The starting design is an antibody Fv modelled against PurS, a subunit of bacterial phosphoribosylformylglycinamidine synthase. The binding changes described here, like the structures behind them, are computed from predicted interfaces and have not been measured.

Target sequence: MARVVVDVMLKPEILDPQGQAIAGACSRLGFEGIEQVRQGKRFEVEVEGAVDEAKLADVRRLAETLLANTVIEEYSVRVED

Starting design: VH: EVQLVQSGAEVKKPGESLRISCKGSGYTSPALLDEWVRQMPGKGLEWMGDIFLIESFITYSPSFQGHVTISADKSISTAYLQWSSLKASDTAMYYCARLEQTPKPWEYYWGQGTLVTVSS VL: DIVMTQTPLSLPVTPGEPASISCKSSQSLLYTFSGKNYLTWYLQKPGQSPQLLIYWASNRASGVPDRFSGSGSGTDFTLKISRVEAEDVGVYYCQNLYSAVRTFGQGTKLEIK

Co-folded model of the target and the binder:
């Protein structure tokens, strides 16, 4: 049993209003050097057996089709044990 | 040609409640930001607040926080601006605006405005 | 809150001549990771709703004539009209989209003299 992690983020050019609000709060609370904050989604995909290249390709296809809206979002995939 | 349709003009008395609406025809992007802007007679534009529809996240201008409520009904593509107790100083034109964020160029639509008159 | 300061507040122009409007922000509007300045320009013609002219400081919105151009970065921004036409009369606003509190400038009234 192995875990593949998929992180999904808004593309940088898309405004993230909640992240903008957090950055503003950081400034008001005295957290220095915080330019912007951006949020995302983490998906933990539990898979049977070993994670080979075929399994990674399947998870990338899963991310592309079901986990991310690739019009406004981008994703990354990594193996975690 | 107007893409956002706002509710009609209102004449109210101080202390009365009011909800005005802004209806769009649908979405081309999930990354929508619906904003409310006040323009007092003869004055400039004032940002009141907005709602990020995908997350239902609301931000208010400090000048309007506690005085107005912003909300939306995603099922009918409608944003709302509401007062629980109007003041004479609320007499103004109120615009809604919708920012659609896509890989295409940004699209920014404005409603026709809703005139609110509050007089004793 | 980010304060947006426009100059001039009133701008009389002879038709056919250039016009220039300054917008200065109290904080940088440049998000370094996107490379974008989150500054927009609007025109509100007499009796009309505002309309978008420029986004990301320098990108013309769809349908905006190329006589309009935006420039600047960080805290200093300029809107230029290369050759003013009668239809350009109205009030021009800049707006910060960098912060969650999306403040407007005071407006610049462009008039034909």
């Amino acid at each position: 049993m192995a875990r593949v992690v998929v992180d999904v983020m808004l593309k940088p050019e898309i405004l993230d209003p909640q992240g903008q609000a957090i950055a503003g709060a950081c400034s008001r609370l005295g957290f220095e050097g915080i330019e912007q904050v951006r949020q995302g989604k983490r998906f933990e995909v539990e898979v049977e057996g070993a994670v080979d290249e075929a399994k990674l390709a399947d998870v990338r296809r899963l991310a592309e089709t079901l986990l991310a809206n690739t019009v406004i979002e981008e994703y990354s995939v990594r193996v975690e044990d | 040609e107007v893409q956002l349709v706002q509710s009609g003009a209102e004449v109210k008395k101080p202390g009365e409640s009011l909800r005005i609406s802004c209806k769009g025809s649908g979405y081309t992007s999930p990354a929508l930001l619906d904003e409310w802007v006040r323009q007092m007679p003869g004055k400039g534009l004032e940002w009141m607040g907005d709602i990020f529809l995908i997350e239902s996240f609301i931000t208010y201008s400090p000048s309007f926080q506690g005085h107005v409520t912003i909300s939306a009904d995603k099922s009918i593509s409608t944003a709302y601006l509401q007062w629980s107790s109007l003041k004479a100083s609320d007499t103004a034109m109120y615009y809604c605006a919708r920012l659609e964020q896509t890989p295409k160029p940004w699209e920014y639509y404005w409603g026709q405005g809703t005139l609110v008159t509050v007089s004793s | 809150d980010i304060v947006m300061t426009q100059t001039p507040l009133s701008l009389p122009v002879t038709p056919g001549e250039p016009a220039s409007i300054s917008c200065k922000s109290s904080q940088s509007l440049l998000y370094t990771f996107s490379g974008k300045n989150y500054l927009t320009w609007y025109l509100q013609k007499p009796g009309q709703s505002p309309q978008l002219l420029i986004y990301w400081a320098s990108n013309r919105a769809s349908g905006v004539p190329d006589r309009f151009s935006g420039s600047g970065s960080g805290t200093d921004f300029t809107l230029k009209i290369s050759r003013v036409e009668a239809e350009d009369v109205g009030v021009y606003y800049c707006q910060n989209l960098y912060s969650a509190v999306r403040t407007f400038g005071q407006g610049t009234k462009l008039e034909i003299k």

Residues are numbered sequentially along each chain, with no antibody numbering scheme. Binder residues carry a VH or VL label, and unlabelled residues belong to the target.

The Fv sits across a target loop running from Pro12 to Asp16 and the helix that follows. VH Phe52 and VH Phe57 cover Pro17, while VH Pro30, VH Ala31 and VH Pro103 reach the hydrophobic pair Val71 and Ile72. VH Gln101 lies against Ile14 and Leu15, and VH Glu55 is near the like-charged Asp16. On the other side, CDR-L3 hydrogen-bonds to Gln20 in the helix and joins CDR-L1 along a second loop, from Glu35 to Arg38.

The first mutant combines VL T32S with VL A100L and is predicted to bind more weakly. VL Ser32 keeps the threonine's hydrogen bonds to Glu35, and VL Leu100 in CDR-L3 rests on Gln20 and Ala21 just as alanine does. VH Leu33 loses touch with Pro17, but the contacts offer no clear explanation. The starting design remains the parent sequence, the best so far and the base for further edits.

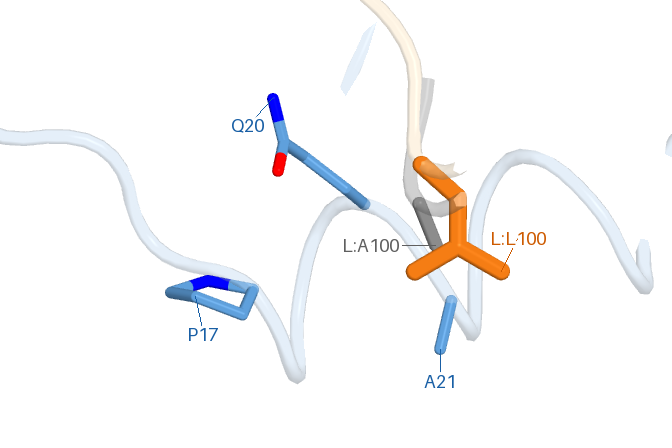
VL A100L beside target Pro17, Gln20 and Ala21, with the old side chain in gray, the new one in orange and target residues in blue. The close-ups each come from a single predicted structure, whose polar contacts are dashed; only those that persist from model to model count as bonds in the text.

With VH A31G and VL Y98M, predicted affinity is essentially unchanged. Removing the methyl group at VH 31 in CDR-H1 leaves only a glancing contact with Ile72. In CDR-L3, VL Met98 gives up tyrosine's packing on Gln36 and its hydrogen bond to the Glu35 backbone, but keeps the main-chain bonds to Gln20 and Gln36. This suggests that the backbone matters more here than the ring. Neither edit is kept.

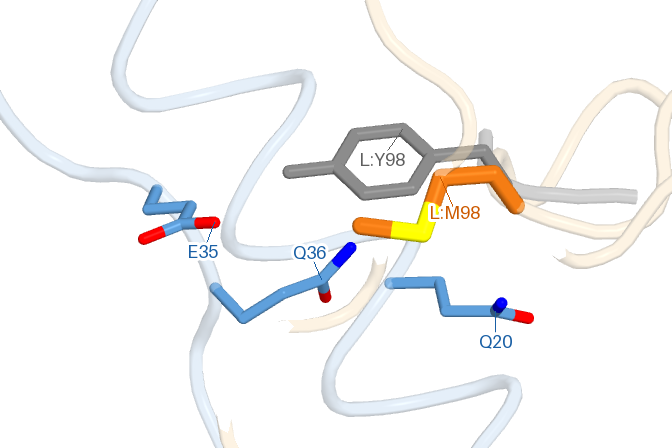
VL Y98M with target Gln20, Glu35 and Gln36.

VH F57Q together with VL S99N ranks about level with the parent sequence. In CDR-H2, VH Gln57 still lies on Pro17 and Gln18, trading phenylalanine's contact with Ala21 for a hydrogen bond to Gln18. VH Glu55 also engages Gln18, so polar gains may offset lost packing. VL 99 only grazes Gln20 with either side chain, and the parent sequence stands.

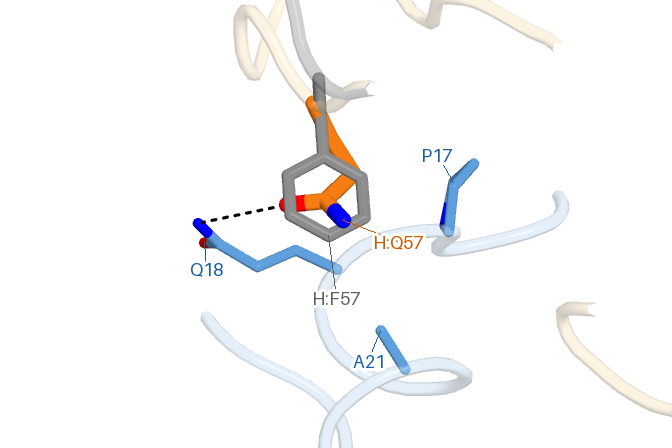
VH F57Q with target Pro17, Gln18 and Ala21.

Pairing VH S29R with VL Y98H is predicted to strengthen binding. VH Ser29 only brushes Ile72, and the arginine finds no lasting partner. VL His98 keeps the main-chain bond to Gln20 and hydrogen-bonds to Gln36, without tyrosine's reach to Glu35. The VH contacts also rearrange: VH Ile54 takes over Ile72 from VH Pro30 and VH Ala31, VH Phe52 meets Leu10, and VH Gln101 hydrogen-bonds to Asn69. The gain may come from this reseating, which cannot be assigned to either edit alone. Both enter the parent sequence.

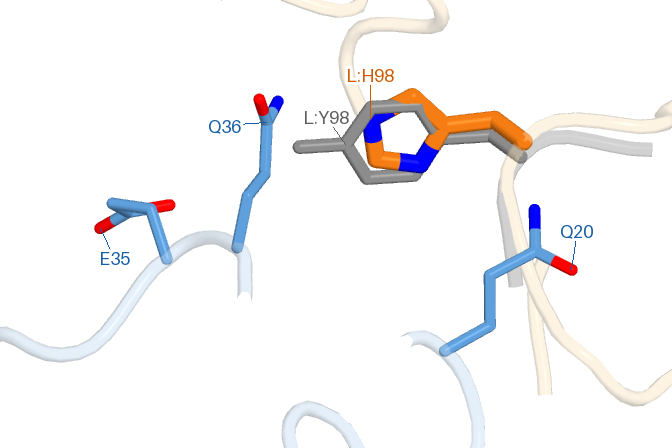
VL Y98H with target Gln20, Glu35 and Gln36.

Predicted affinity falls with VH T102F and VL F33D. VH Phe102 in CDR-H3 covers Ile14, Val71 and Ile72, where threonine hardly reaches Val71, but neighbouring VH Gln101 loses Asn69 and Ile72. In CDR-L1, VL Phe33 lies across Gln36, Val37 and Arg38, whereas aspartate only skims the surface, and the main-chain bond from VL Leu30 to Gln36 disappears. A small, charged side chain is probably a poor substitute for that broad ring, even with Arg38 nearby. Both edits are dropped.

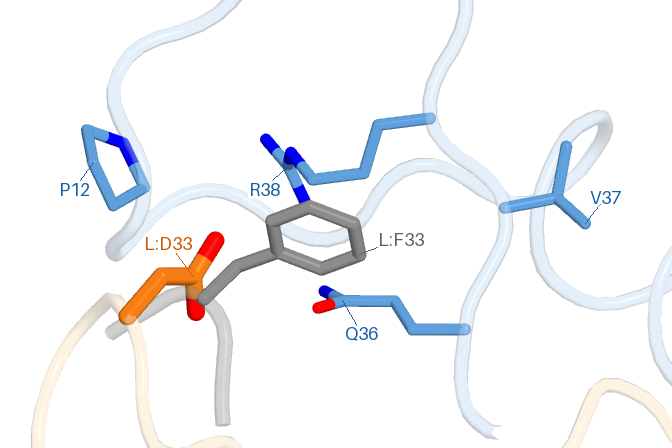
VL F33D with target Pro12, Gln36, Val37 and Arg38.

The mutant carrying VH I54P and VL H98L ranks better. VH Pro54 in CDR-H2 keeps isoleucine's contact with Ile72, and adjacent VH Glu55 gains a hydrogen bond to Gln18. VL Leu98 gives up histidine's bond to Gln36 while preserving the main-chain bond to Gln20. Proline restricts backbone motion and may hold the loop in a useful shape, though the two edits are not tested apart. This becomes the parent sequence.

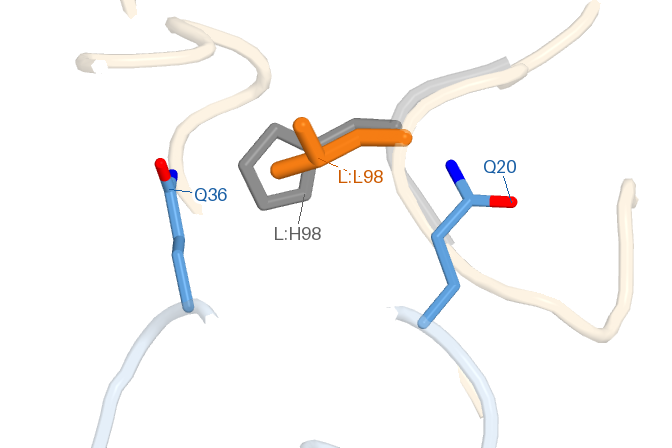
VL H98L with target Gln20 and Gln36.

VH P103G with VL F33D is predicted to bind more weakly. Glycine removes a marginal CDR-H3 contact with Val71, and VL Asp33 makes no stable contact in place of the ring's packing on Gln36, Val37 and Arg38. The main-chain bonds from VL Leu30 and VL Thr32 to Gln36 go too. Since this aspartate fares poorly with two different partner edits, VL Phe33 probably helps hold CDR-L1 against the target. The mutant is set aside.

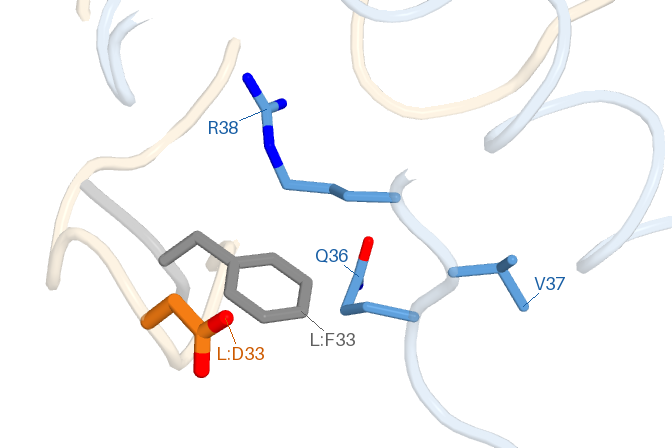
VL F33D with target Gln36, Val37 and Arg38.

VL Y38R and VL A100V leave the ranking about where it is. VL Tyr38 packs on Leu15 and hydrogen-bonds to the Glu13 backbone. Arginine, with its long stem and polar tip, does a similar job, covering Leu15 and bonding to the backbone of Pro12 and Ile14. VL Val100 keeps alanine's contacts with Gln20 and Ala21. VL Tyr31 loses its hydrogen bond to the target's Arg38, and neither edit is carried forward.

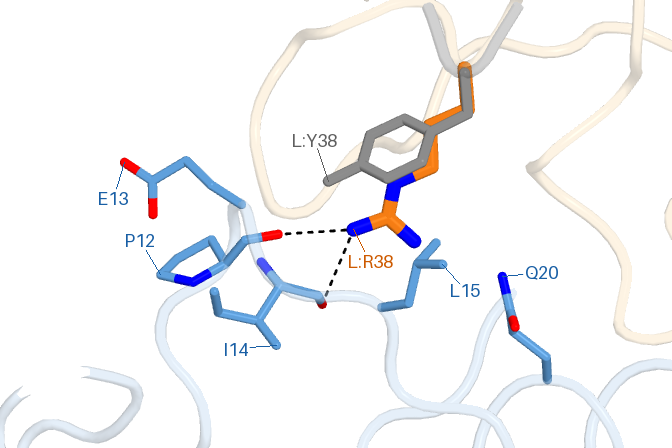
VL Y38R with target Pro12, Glu13, Ile14, Leu15 and Gln20.

Introducing VH L33F and VL S34R lowers predicted affinity. VH Phe33 in CDR-H1 presses on Leu15 and Pro17, which leucine only skims, while VL Arg34 simply inherits serine's contact with Pro12. Meanwhile VH Phe57 loses Ala21, and VH Gln101 exchanges Asn69 and Ile72 for Glu13 and Ile14. The extra bulk may disturb the fit of neighbouring loops, and the parent sequence is retained.

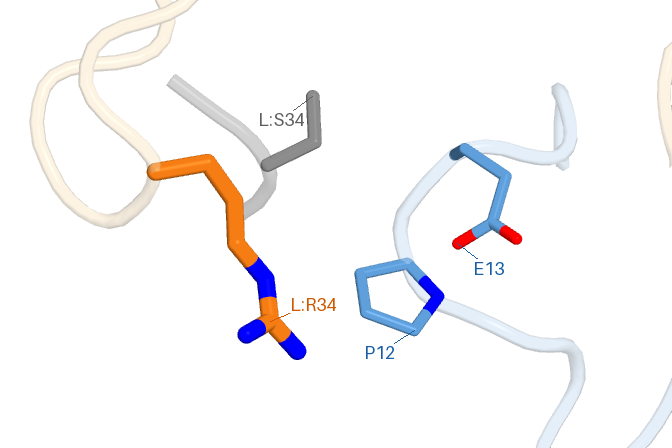
VL S34R with target Pro12 and Glu13.

VH E55N plus VL T32Y is predicted to bind more tightly. VH Asn55 keeps the hydrogen bond to Gln18 and loses the one to Gln39. It also removes a negative charge that lies close to Asp16 in the starting model. VL Tyr32 gives up threonine's side-chain bond to Gln36 but keeps the main-chain bond, and its ring spreads over both Glu35 and Gln36. Less repulsion and broader packing are both plausible reasons, and both edits join the parent sequence.

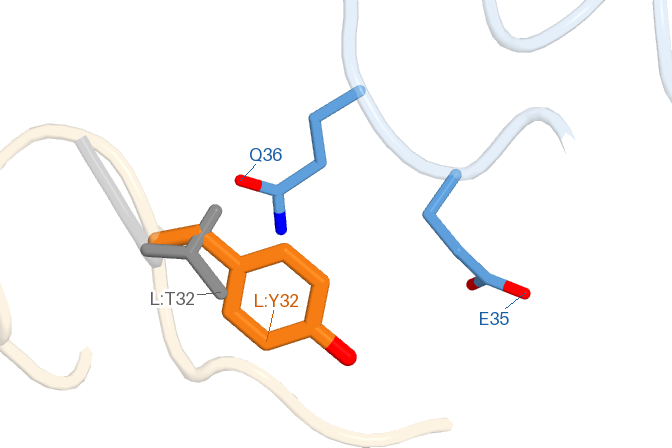
VL T32Y with target Glu35 and Gln36.

The combination of VL Y31F and VL R102L ranks far worse. In the parent sequence, VL Tyr31 packs on Gln36 and Arg38 and hydrogen-bonds to the latter, while VL Arg102 in CDR-L3 bonds to Gln20. Neither replacement side chain can form such bonds. The whole Fv shifts, placing VL Phe31 against the target's own Phe31 and VL Leu102 against Arg28. One or both polar groups probably help fix its position, so both original residues stay.

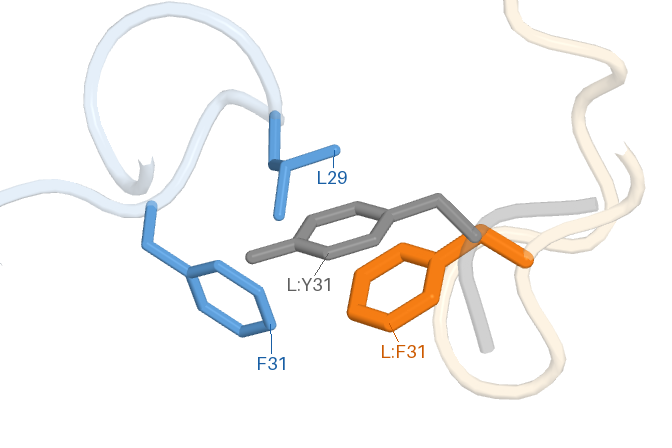
VL Y31F with target Leu29 and Phe31, with the old binder laid onto the new pose.

Predicted affinity falls sharply for VH P54G with VL L97I. The parent sequence has VH Pro54 on Ile72 and the main chain of VL Leu97 bonded to Gln20, but the mutant cannot be placed reliably, so there are no new contacts to compare. Glycine could loosen CDR-H2, or isoleucine's branch near the backbone could distort CDR-L3, though both ideas are conjecture. Neither edit is adopted.

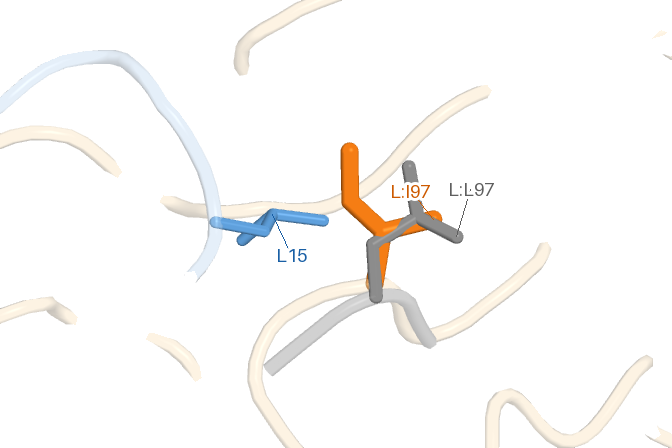
VL L97I with target Leu15, with the mutant laid onto the earlier design's pose.

VH P105Y and VL Y32Q together are predicted to weaken binding. VH Pro105 in CDR-H3 rests on Ile14, whereas the larger tyrosine finds no settled contact. VL Gln32 holds on to Gln36 but no longer covers Glu35. VH Pro54 also leaves Ile72, and VH Gln101 moves from Asn69 and Ile72 to Ile14 and Leu15. Lost packing in both chains may explain the drop, and the parent sequence is unchanged.

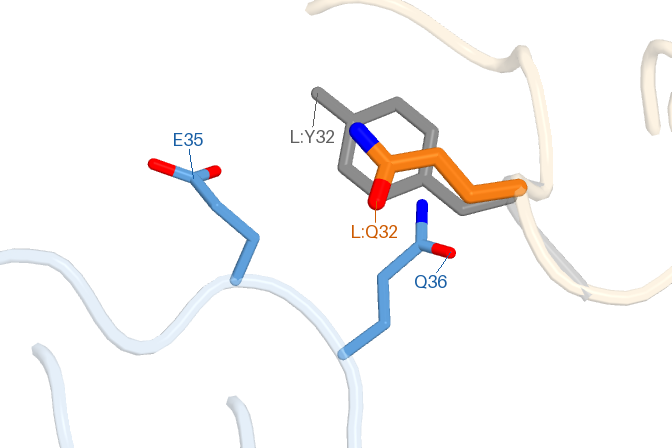
VL Y32Q with target Glu35 and Gln36.

A mutant with VL Y31R and VL Y32F is predicted to bind much more weakly. VL Arg31 abandons Gln36 and Arg38 for Glu35, perhaps drawn by the acid and repelled by the target's arginine. VL Phe32 loses tyrosine's packing, and its main-chain bond moves from Gln36 to Glu35. CDR-L1 seems to slip along the target, while CDR-H3 loses its hold on Asn69 and Ile72. Both tyrosines are kept.

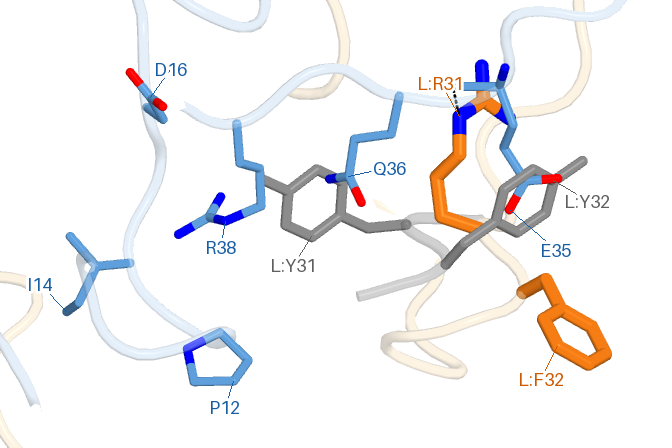
VL Y31R and VL Y32F with target Pro12, Ile14, Asp16, Glu35, Gln36 and Arg38.

With VH Q101Y and VL Y32S, the design ranks worse. VH Tyr101 covers Ile14, Val71 and Ile72 and hydrogen-bonds to Glu13, but lacks glutamine's bond to Asn69, and VH Pro105 comes off Ile14. Small VL Ser32 scarcely reaches Gln36, and VL Tyr31 loses its packing on Arg38. The new aromatic contacts apparently do not make up for these losses, so the edits are discarded.

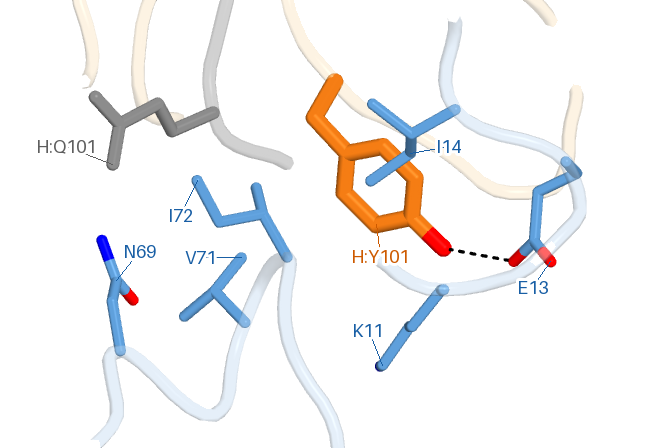
VH Q101Y with target Lys11, Glu13, Ile14, Asn69, Val71 and Ile72.

VH L33W alongside VL S99Y brings a large fall in predicted affinity. VH Trp33 packs on Pro17, which leucine only grazes, while VL Tyr99 stays as peripheral to Gln20 as serine. VH Gln101 loses Asn69 and Ile72, and VH Pro105 loses Ile14. As with phenylalanine, a large ring at VH 33 may unseat CDR-H3, although neither is tested alone. The parent sequence stays as it is.

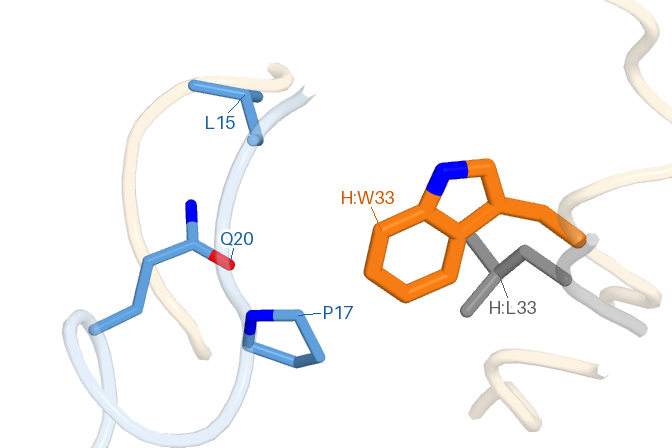
VH L33W with target Leu15, Pro17 and Gln20.

The best design overall carries VH S29R, VH I54P, VH E55N, VL T32Y and VL Y98L. It ranks far better than the start, with moderate confidence in its predicted interface.

Final design: VH: EVQLVQSGAEVKKPGESLRISCKGSGYTRPALLDEWVRQMPGKGLEWMGDIFLPNSFITYSPSFQGHVTISADKSISTAYLQWSSLKASDTAMYYCARLEQTPKPWEYYWGQGTLVTVSS VL: DIVMTQTPLSLPVTPGEPASISCKSSQSLLYYFSGKNYLTWYLQKPGQSPQLLIYWASNRASGVPDRFSGSGSGTDFTLKISRVEAEDVGVYYCQNLLSAVRTFGQGTKLEIK

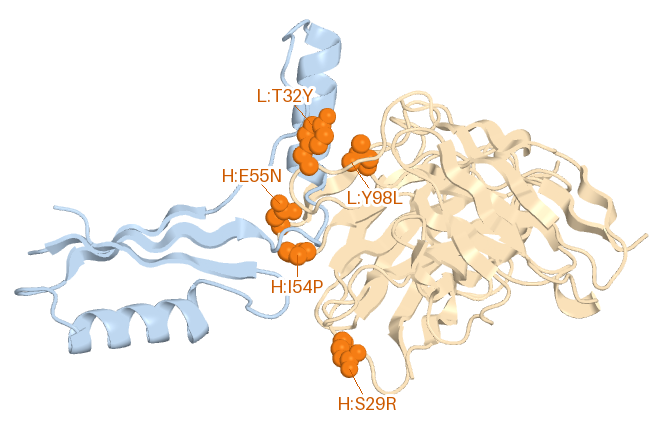
The whole final complex, with the target in pale blue, the binder in pale orange and the side chains that differ from the start as orange spheres.

Because the edits come in pairs, the preferences at single positions are inferences. Along the target's Glu35 to Arg38 loop, the predictions favor an aromatic run of VL Tyr31, VL Tyr32 and VL Phe33, with a hydroxyl bonded to Arg38 and main-chain bonds to Gln36. At Gln20 they favor the polar tip of VL Arg102 and the backbone of VL Leu97 and VL Leu98. The side chain at VL 98 need not be aromatic, and enlarging VL Ala100 shows no benefit.

On the VH side, the predictions favor nonpolar cover for Ile14, Pro17 and Ile72, supplied by VH Leu32, VH Phe52, VH Pro54, VH Phe57 and VH Pro105, although glutamine appears tolerated at VH 57. Neutral amides suit the nearby polar residues, with VH Asn55 bonded to Gln18 and VH Gln101 to Asn69. The changes to avoid are large rings at VH 33 or in CDR-H3, aspartate at VL 33, replacement of the tyrosines at VL 31 and VL 32, and the pairing of VH Gly54 with VL Ile97. Added packing repeatedly fails to raise predicted affinity when it comes at the cost of contacts that already position the loops.